How does an antibody grip a surface that mixes exposed backbone, greasy patches and charges of both signs? This site on an Imm50 family immunity protein from Propionibacterium offers all three, so a binder must fit nonpolar surfaces together without stranding polar groups away from water.

Target: MRRSNVEYPLHDWWAANISGSRGLFEVFGGRPANLDAAVCNAIRFDPFPSSAFLEIELADFPDEPPPRWVSNEYDTVALKIQMTGCHDLSASGTLEPCSITITPSTEGNYTVLASDNFNFSFAAKYSLISTMRAIKSSRTNGQFEIG

Starting antibody Fv: VH: EVQLQQSGPELVQPGASVKISCKTSGYSLIFFYMHWVKQSHGKSLEWIGGIDFAFDITSYKQSFKDKATLTVDKSSSTAYMELNSLTSEDSAVYYCATTTLLYWGQGTLVTVSA VL: DILLTQSPAILSVSPGERVSFSCRASQSVGSAVHWFQQRINGSPRLLIEYATTLASGIPSRFSGSGSGTDFTLTINSVESEDIADYYCQQYYYEPLTFGSGTKLEIK

The two are predicted to dock like this:
């Protein structure tokens, strides 16, 4: 079996330093799945410990998904992301699904911004992709429109 | 503060195997990608590979792919590196380090006797 | 593999002098370069990340510059505690690679 030199993007990818990101990279066939047009459907903040839990549906989908995903007609990758060491939380606006940006910083810190009608921001020290699943998007089935 | 505590020095015979441990404290290991790095005496640092604890995904430098095996025990917050078929060229200090290489273990000296 | 070439192998300077360490990559790595200090019998210590960002707890006499293929670490006024080996490291692509190092000696 030929082992290719897959170039893992350690510096510019939103998930580069997030635990679990290499699994996401592999599911996408060795490319960095982006957050463009991704939708954050839920967020939970816990004060003990200072944590955030994000539920995100990617607009991006693998070109050659795992066989288990193909046979079930899935069209959406759903992530659960757990963050710890959270601080500087700000939130405002109308509670509804929102777009999301995650920006890595020094020492593995992250800045999270959501910027549609529901806006939030916070910083976090560590991050983990705790769940990666394929689903049939309710937005596709329910004719949901963003935007 | 995150701290990485490695197992103690090893003196082994050629052909043997060793298993080096790296225990994390301060945060759960599942939040880290653990790098392993080799430093031969008086020489530079050489990346061996790393392990993503969330999904147990490993990556190896090609020259180490048949030499090193990276594993984790999430319940004890401990990462392991096993080196097999040791030769004198494997004598070195081995380090573990976290995701962005900010936190490093103290190093484990492995000496392969002639 | 991306080769990092450090020069010179040894720098010998007097306390209070400004010193610069050179690192050249065999191909562009953008700004994806770290700098490490390693004192005798010590673990590597992150000094500079992303070519120019001073790591937490590192004295301001250390600074980094460069992008693409040419990178520089500078100590603007060397102190005796700076006796160490200094390494550049790229994280643009795997495998991660380190430079051969520059030893700093104080006269």
């Amino acid at each position: 079996m030929r082992r290719s030199n897959v170039e893992y993007p350690l510096h510019d990818w939103w998930a580069a330093n997030i635990s679990g990101s290499r699994g996401l990279f592999e599911v996408f066939g060795g490319r960095p799945a982006n957050l463009d047009a991704a939708v954050c459907n839920a967020i939970r903040f816990d004060p003990f410990p200072s944590s955030a839990f994000l539920e995100i549906e990617l607009a991006d989908f693998p070109d050659e998904p795992p066989p288990r995903w193909v046979s079930n007609e899935y069209d959406t990758v759903a992530l659960k992301i757990q963050m710890t060491g959270c601080h500087d939380l700000s939130a405002s606006g109308t509670l509804e699904p929102c777009s999301i940006t995650i920006t890595p910083s020094t020492e593995g810190n992250y800045t999270v911004l959501a910027s549609d009608n529901f806006n939030f921001s916070f910083a976090a020290k560590y991050s983990l992709i705790s769940t990666m699943r394929a689903i049939k998007s309710s937005r596709t089935n329910g004719q949901f429109e963003i935007g | 503060e995150v701290q990485l505590q490695q197992s103690g020095p090893e003196l082994v015979q050629p052909g043997a195997s060793v298993k080096i441990s790296c225990k994390t404290s301060g945060y759960s290991l599942i939040f880290f990608y653990m790098h392993w790095v080799k430093q031969s005496h008086g020489k530079s640092l050489e990346w061996i590979g790393g392990i993503d604890f969330a999904f147990d995904i490993t990556s190896y430098k090609q020259s180490f792919k048949d030499k090193a095996t990276l594993t984790v025990d999430k319940s004890s917050s401990t990462a392991y590196m096993e080196l097999n078929s040791l030769t004198s060229e494997d004598s070195a200090v081995y380090y573990c380090a976290t995701t962005t290489l900010l936190y490093w273990g103290q190093g484990t000296l492995v000496t392969v006797s002639a | 593999d991306i080769l990092l070439t450090q020069s010179p192998a040894i720098l010998s300077v007097s306390p209070g002098e400004r010193v610069s360490f050179s690192c050249r990559a065999s191909q562009s790595v953008g700004s994806a370069v770290h700098w490490f200090q390693q004192r005798i019998n010590g673990s590597p210590r992150l000094l500079i990340e992303y070519a120019t960002t001073l790591a937490s707890g590192i004295p301001s006499r250390f600074s980094g510059s460069g992008s693409g293929t040419d990178f520089t670490l500078t100590i603007n006024s060397v102190e005796s505690e700076d006796i160490a080996d200094y390494y550049c490291q790229q994280y643009y692509y795997e495998p991660l690679t380190f430079g051969s190092g520059t030893k700093l000696e104080i006269k």

Binder residues are marked heavy or light and numbered sequentially along each chain; unmarked residues are the target's. Every structure and effect here is computed, and none has been confirmed by experiment. Each mutant is compared with the baseline, the best design so far.

If T to P at heavy position 99 were the only difference from the baseline, would binding remain the same?

Prediction: No, it falls sharply. The threonine rests against N17, whereas the mutant has no reliable placement. Proline removes a backbone NH and may distort the CDR-H3 loop.

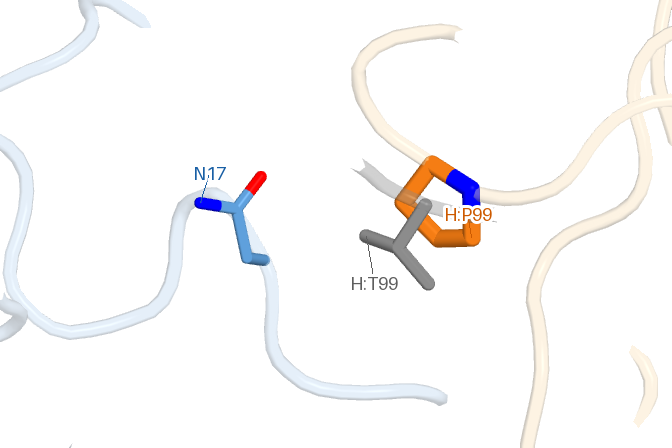
T to P at heavy 99 beside N17, with the old side chain gray, the new one orange and target residues blue. Throughout, dashed lines are the polar contacts of just the one model drawn; the text goes by what most predictions agree on, which may be fewer bonds.

What do F to Y at heavy position 32 and T to N at heavy position 99 do to binding?

Prediction: They weaken it greatly. The original residues touch Y126 and N17 respectively. Both swaps add polarity and the docking becomes uncertain, but this pair alone cannot apportion blame.

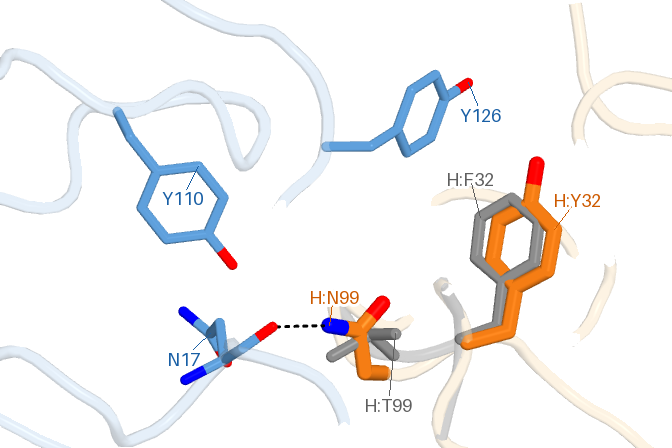
F to Y at heavy 32 and T to N at heavy 99, with N17, Y110 and Y126.

Is the mutant with D to E at heavy position 52 and F to R at heavy position 55 an upgrade or a downgrade?

Prediction: A large downgrade, with no dependable binding mode. The aspartate hydrogen-bonds to the backbone of G20, S21 and R22, and the phenylalanine covers G20, I129 and M132. A longer acid may overshoot, while arginine brings charge to a greasy patch.

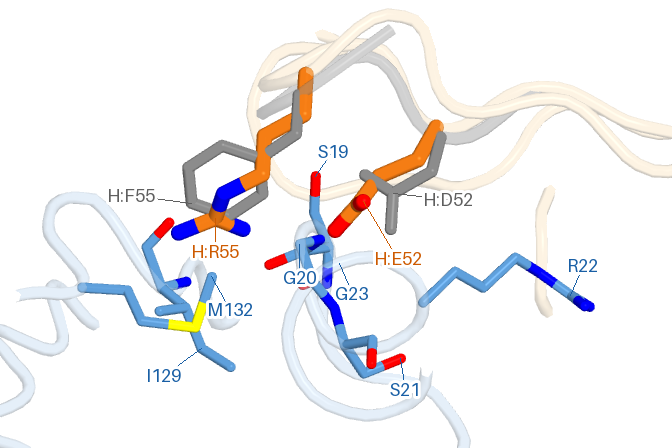
D to E at heavy 52 and F to R at heavy 55, overlaid on the baseline pose near G20, R22, I129 and M132.

If we introduce only F to Y at heavy position 32, should the binder improve?

Prediction: No, expect a decline. The ring contact with Y126 gives way to an uncertain arrangement, perhaps because the hydroxyl fits poorly. The loss is milder than with asparagine at heavy 99 included, suggesting that swap does its own harm.

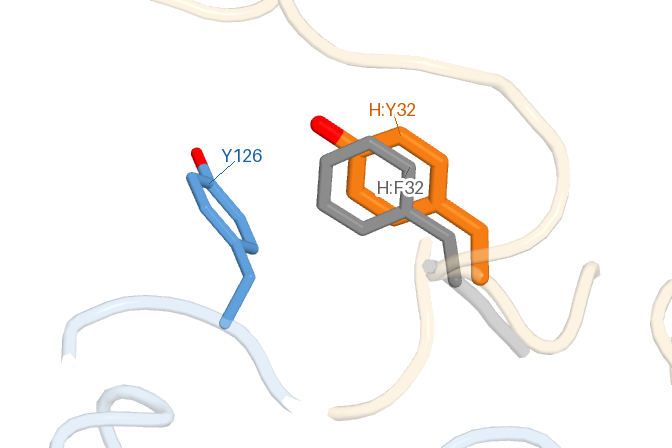
F to Y at heavy 32, with Y126.

Will the mutant with F to N at heavy position 31 and Y to V at light position 91 bind worse?

Prediction: Yes, far worse, and its position is unresolved. Heavy F31 spans Q82, T84, Y126, S127 and L128, while light Y91 lies against L10 and H11. Smaller side chains probably leave both patches underfilled.

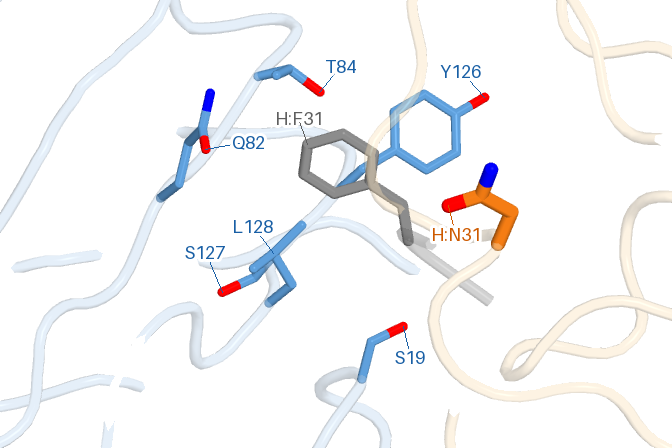
F to N at heavy 31, with Q82, T84, Y126, S127 and L128.

With just A to D at heavy position 54, would binding stay the same?

Prediction: No, it drops steeply. The alanine grazes S19, G20, L128 and I129. The mutant finds no convincing fit, plausibly because this nook cannot accommodate a larger, charged group.

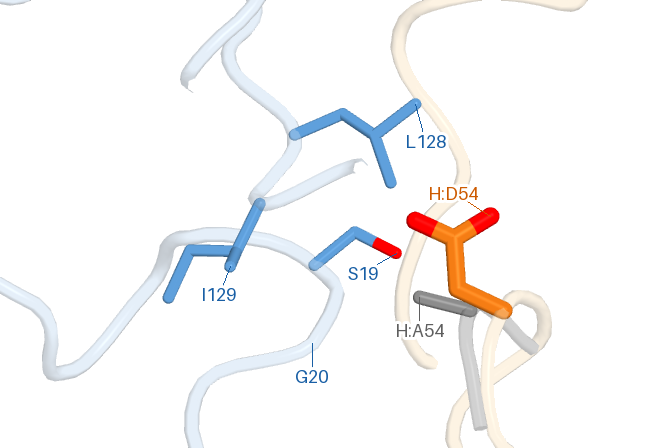
A to D at heavy 54, overlaid on the baseline pose near S19, G20, L128 and I129.

What does Y to F at heavy position 33 do to binding?

Prediction: It strengthens binding, and this mutant becomes the baseline. Tyrosine both leans on R22 and hydrogen-bonds to it; phenylalanine keeps only the ring contact. The bond may not repay the cost of taking the hydroxyl out of water.

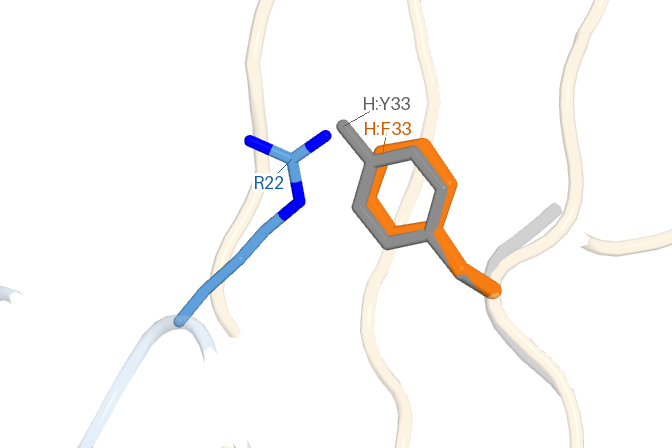
Y to F at heavy 33, with R22.

Are Y to W at light position 91 and Y to K at light position 93 an upgrade or a downgrade?

Prediction: An upgrade, and both carry forward. Tryptophan gives up tyrosine's H11 contact but stays against L10 and hydrogen-bonds to its backbone. Lysine loses the old contact with E7 and only brushes L10. Elsewhere, heavy E1 forms a salt bridge with K125 and light E94 reaches L10, while heavy F55 leaves I129. The new hydrogen bond may help, but neither swap is tested alone here.

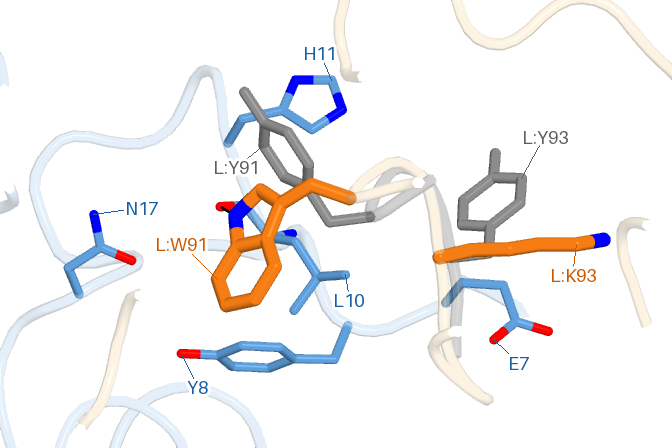
Y to W at light 91 and Y to K at light 93, with E7, L10 and H11.

Should we expect improvement from Y to F at heavy position 27?

Prediction: No, expect a large decline. Either ring touches T84 and Y126, so the local contacts do not explain it. Heavy E1 loses K125 and heavy V2 loses Y126, hinting that the hydroxyl helps position the start of the heavy chain.

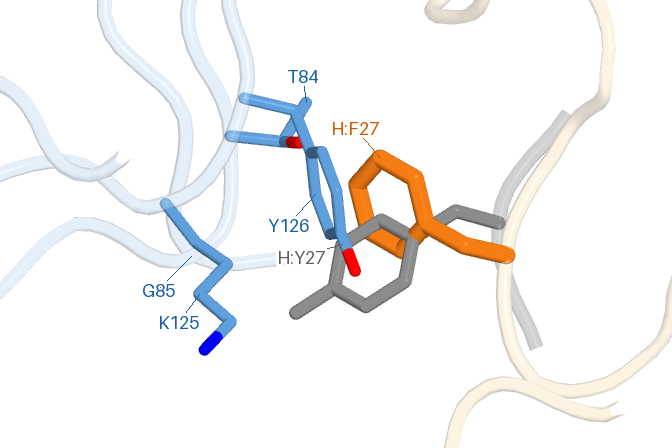
Y to F at heavy 27, with T84, K125 and Y126.

Will F to N at heavy position 33 with T to E at heavy position 99 bind worse?

Prediction: Yes, much worse. Asparagine abandons R22 and merely skims N17 through G20, while glutamate retains the N17 contact. Heavy D52 regains bonds to the S21 and R22 backbone, but heavy E1, V2 and Y27 lose their contacts with K125, Y126 and T84 respectively. The missing ring or the added charge could be responsible.

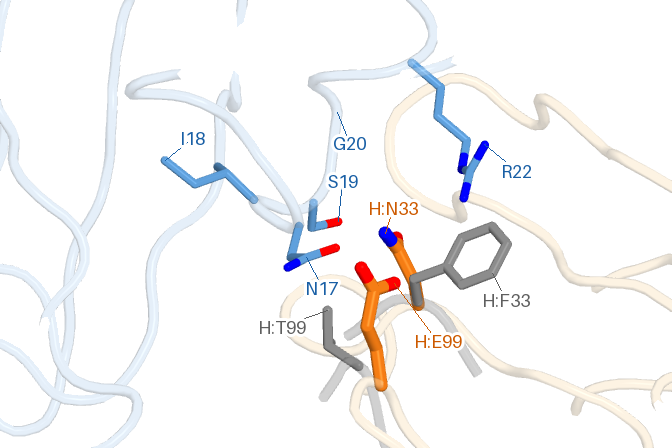
F to N at heavy 33 and T to E at heavy 99, with N17, S19 and R22.

If F to D at heavy position 33 and I to K at heavy position 57 were the only differences, would binding hold?

Prediction: No, it decreases greatly, leaving no trustworthy geometry. Both original residues lie against R22, and the isoleucine also meets E26. Opposite charges look tempting here, but apparently cannot replace that nonpolar cover.

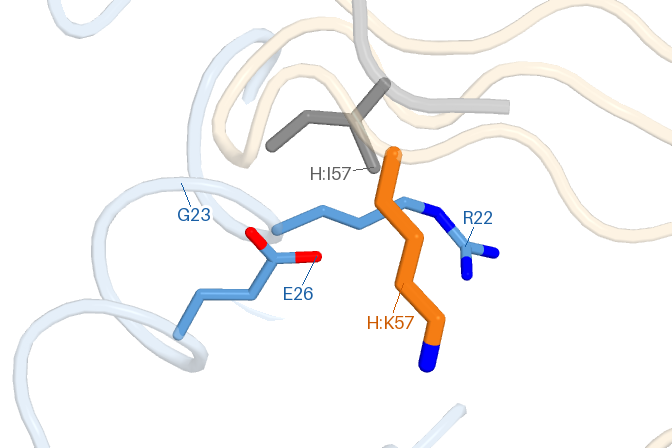
I to K at heavy 57, overlaid on the baseline pose near R22 and E26.

What do Y to S at heavy position 27 and D to Y at heavy position 52 do?

Prediction: They weaken binding severely, and the complex is poorly defined. Serine removes the ring beside T84 and Y126. Tyrosine replaces the acid bonded to the G20 backbone and may crowd that loop. Either could be costly.

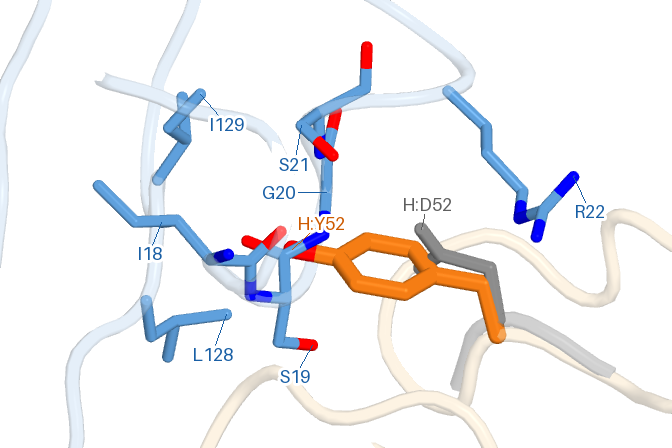
D to Y at heavy 52, overlaid on the baseline pose near S19, G20, S21 and R22.

Is S to R at heavy position 59 an upgrade or a downgrade?

Prediction: A major downgrade. The serine sits at the fringe of R22, and the mutant does not settle convincingly. A second bulky positive group there could cause repulsion or crowding.

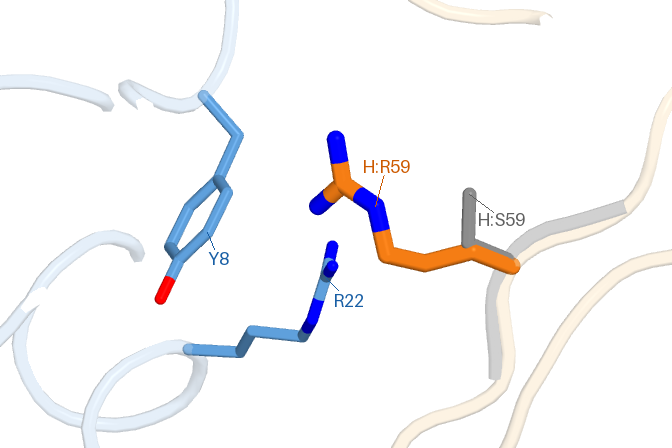
S to R at heavy 59, overlaid on the baseline pose near Y8 and R22.

Should I to Q at heavy position 57 with W to Y at light position 91 improve the binder?

Prediction: No, expect a steep decline. Glutamine keeps R22 but trades E26 for G23. Tyrosine recovers H11 and forfeits the L10 backbone bond. Gains elsewhere, including a hydrogen bond from heavy D52 to S19, do not compensate. This fits a preference for tryptophan without isolating it.

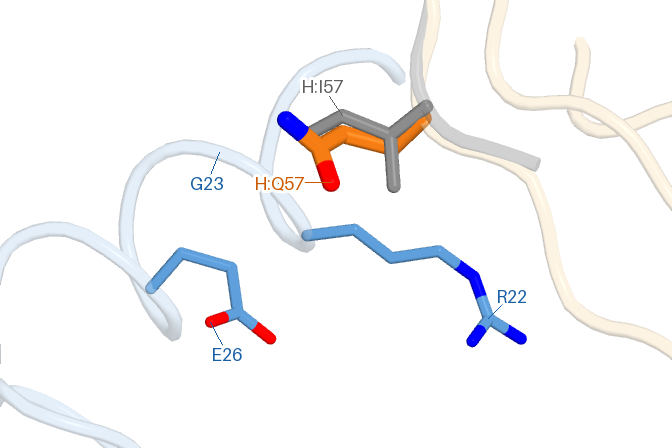
I to Q at heavy 57, with R22, G23 and E26.

Will F to L at heavy position 33 bind worse?

Prediction: Yes, worse. Leucine keeps R22 and adds N17 and S19, and heavy D52 gains backbone bonds, but heavy Y27 loses T84 and light Y50 loses H11. A flat aromatic face probably suits the arginine better than a branched chain does.

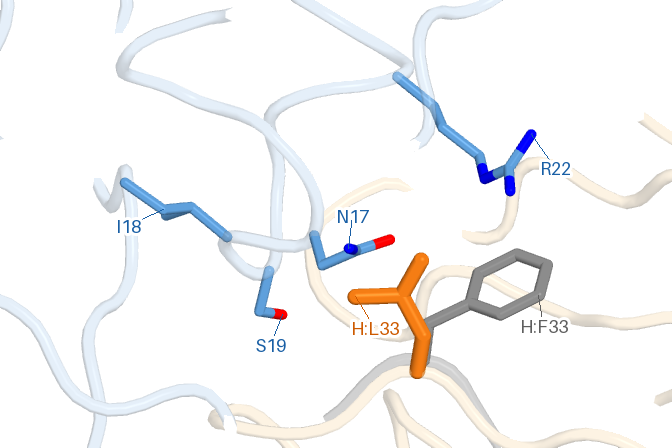
F to L at heavy 33, with N17, S19 and R22.

With F to T at heavy position 31 and K to R at light position 93, would binding remain the same?

Prediction: No, it falls heavily, with no clear docking. The lysine makes only glancing contact with L10, so losing the ring's broad footprint around Y126 and L128 is the likelier cause, though the swaps are not separated.

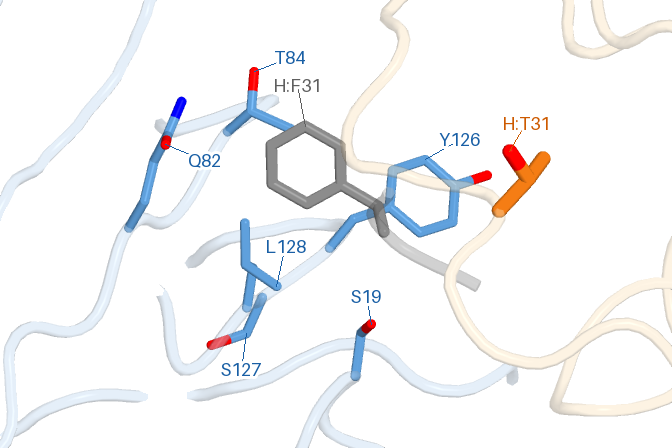
F to T at heavy 31, overlaid on the baseline pose near Q82, T84, Y126 and L128.

What does F to A at heavy position 53 do to binding?

Prediction: It strengthens binding, and the swap is kept. Phenylalanine has no consistent target contact, and alanine just grazes S19. Direct contacts explain little; shedding bulk may let CDR-H2 seat better.

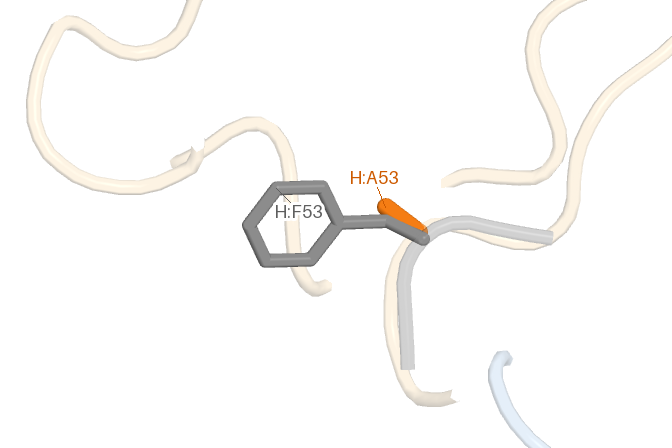
F to A at heavy 53, with no target residue close enough to show.

This mutant is the best overall, with a confidently modelled interface and far better predicted binding than the start. It carries Y to F at heavy 33, F to A at heavy 53, Y to W at light 91 and Y to K at light 93.

Final design: VH: EVQLQQSGPELVQPGASVKISCKTSGYSLIFFFMHWVKQSHGKSLEWIGGIDAAFDITSYKQSFKDKATLTVDKSSSTAYMELNSLTSEDSAVYYCATTTLLYWGQGTLVTVSA VL: DILLTQSPAILSVSPGERVSFSCRASQSVGSAVHWFQQRINGSPRLLIEYATTLASGIPSRFSGSGSGTDFTLTINSVESEDIADYYCQQWYKEPLTFGSGTKLEIK

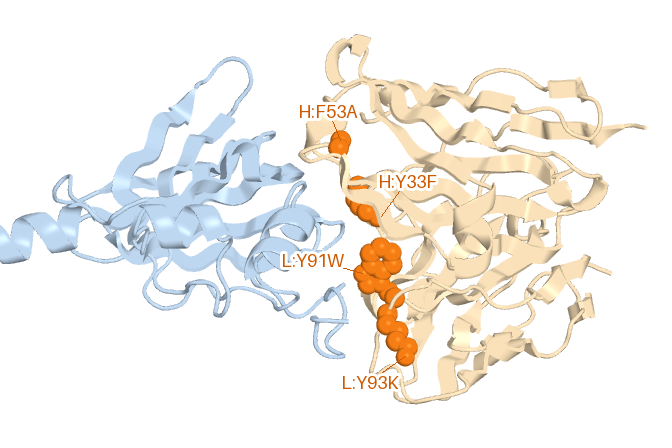
The final complex, with the target pale blue, the binder pale orange and side chains changed from the start as orange spheres.

So what does this target want? The predictions favor aromatic cover around Y126, from tyrosine at heavy 27 and phenylalanines at heavy 31 and 32. Around R22 they favor phenylalanine at heavy 33 and isoleucine at heavy 57, with light E94 supplying a salt bridge. Near G20, the preferred arrangement has a short acid at heavy 52, alanines at heavy 53 and 54, and phenylalanine at heavy 55 reaching M132. Threonine at heavy 99 suits N17, and tryptophan at light 91, accompanied by lysine at light 93, suits L10. Several of these preferences rest on paired swaps and are less certain.

The predictions argue against charge at heavy 54, arginine at heavy 59, proline at heavy 99 and polar replacements for the nonpolar contacts. Hydroxyls need judging one position at a time: favored at heavy 27, but disfavored at heavy 32 and 33.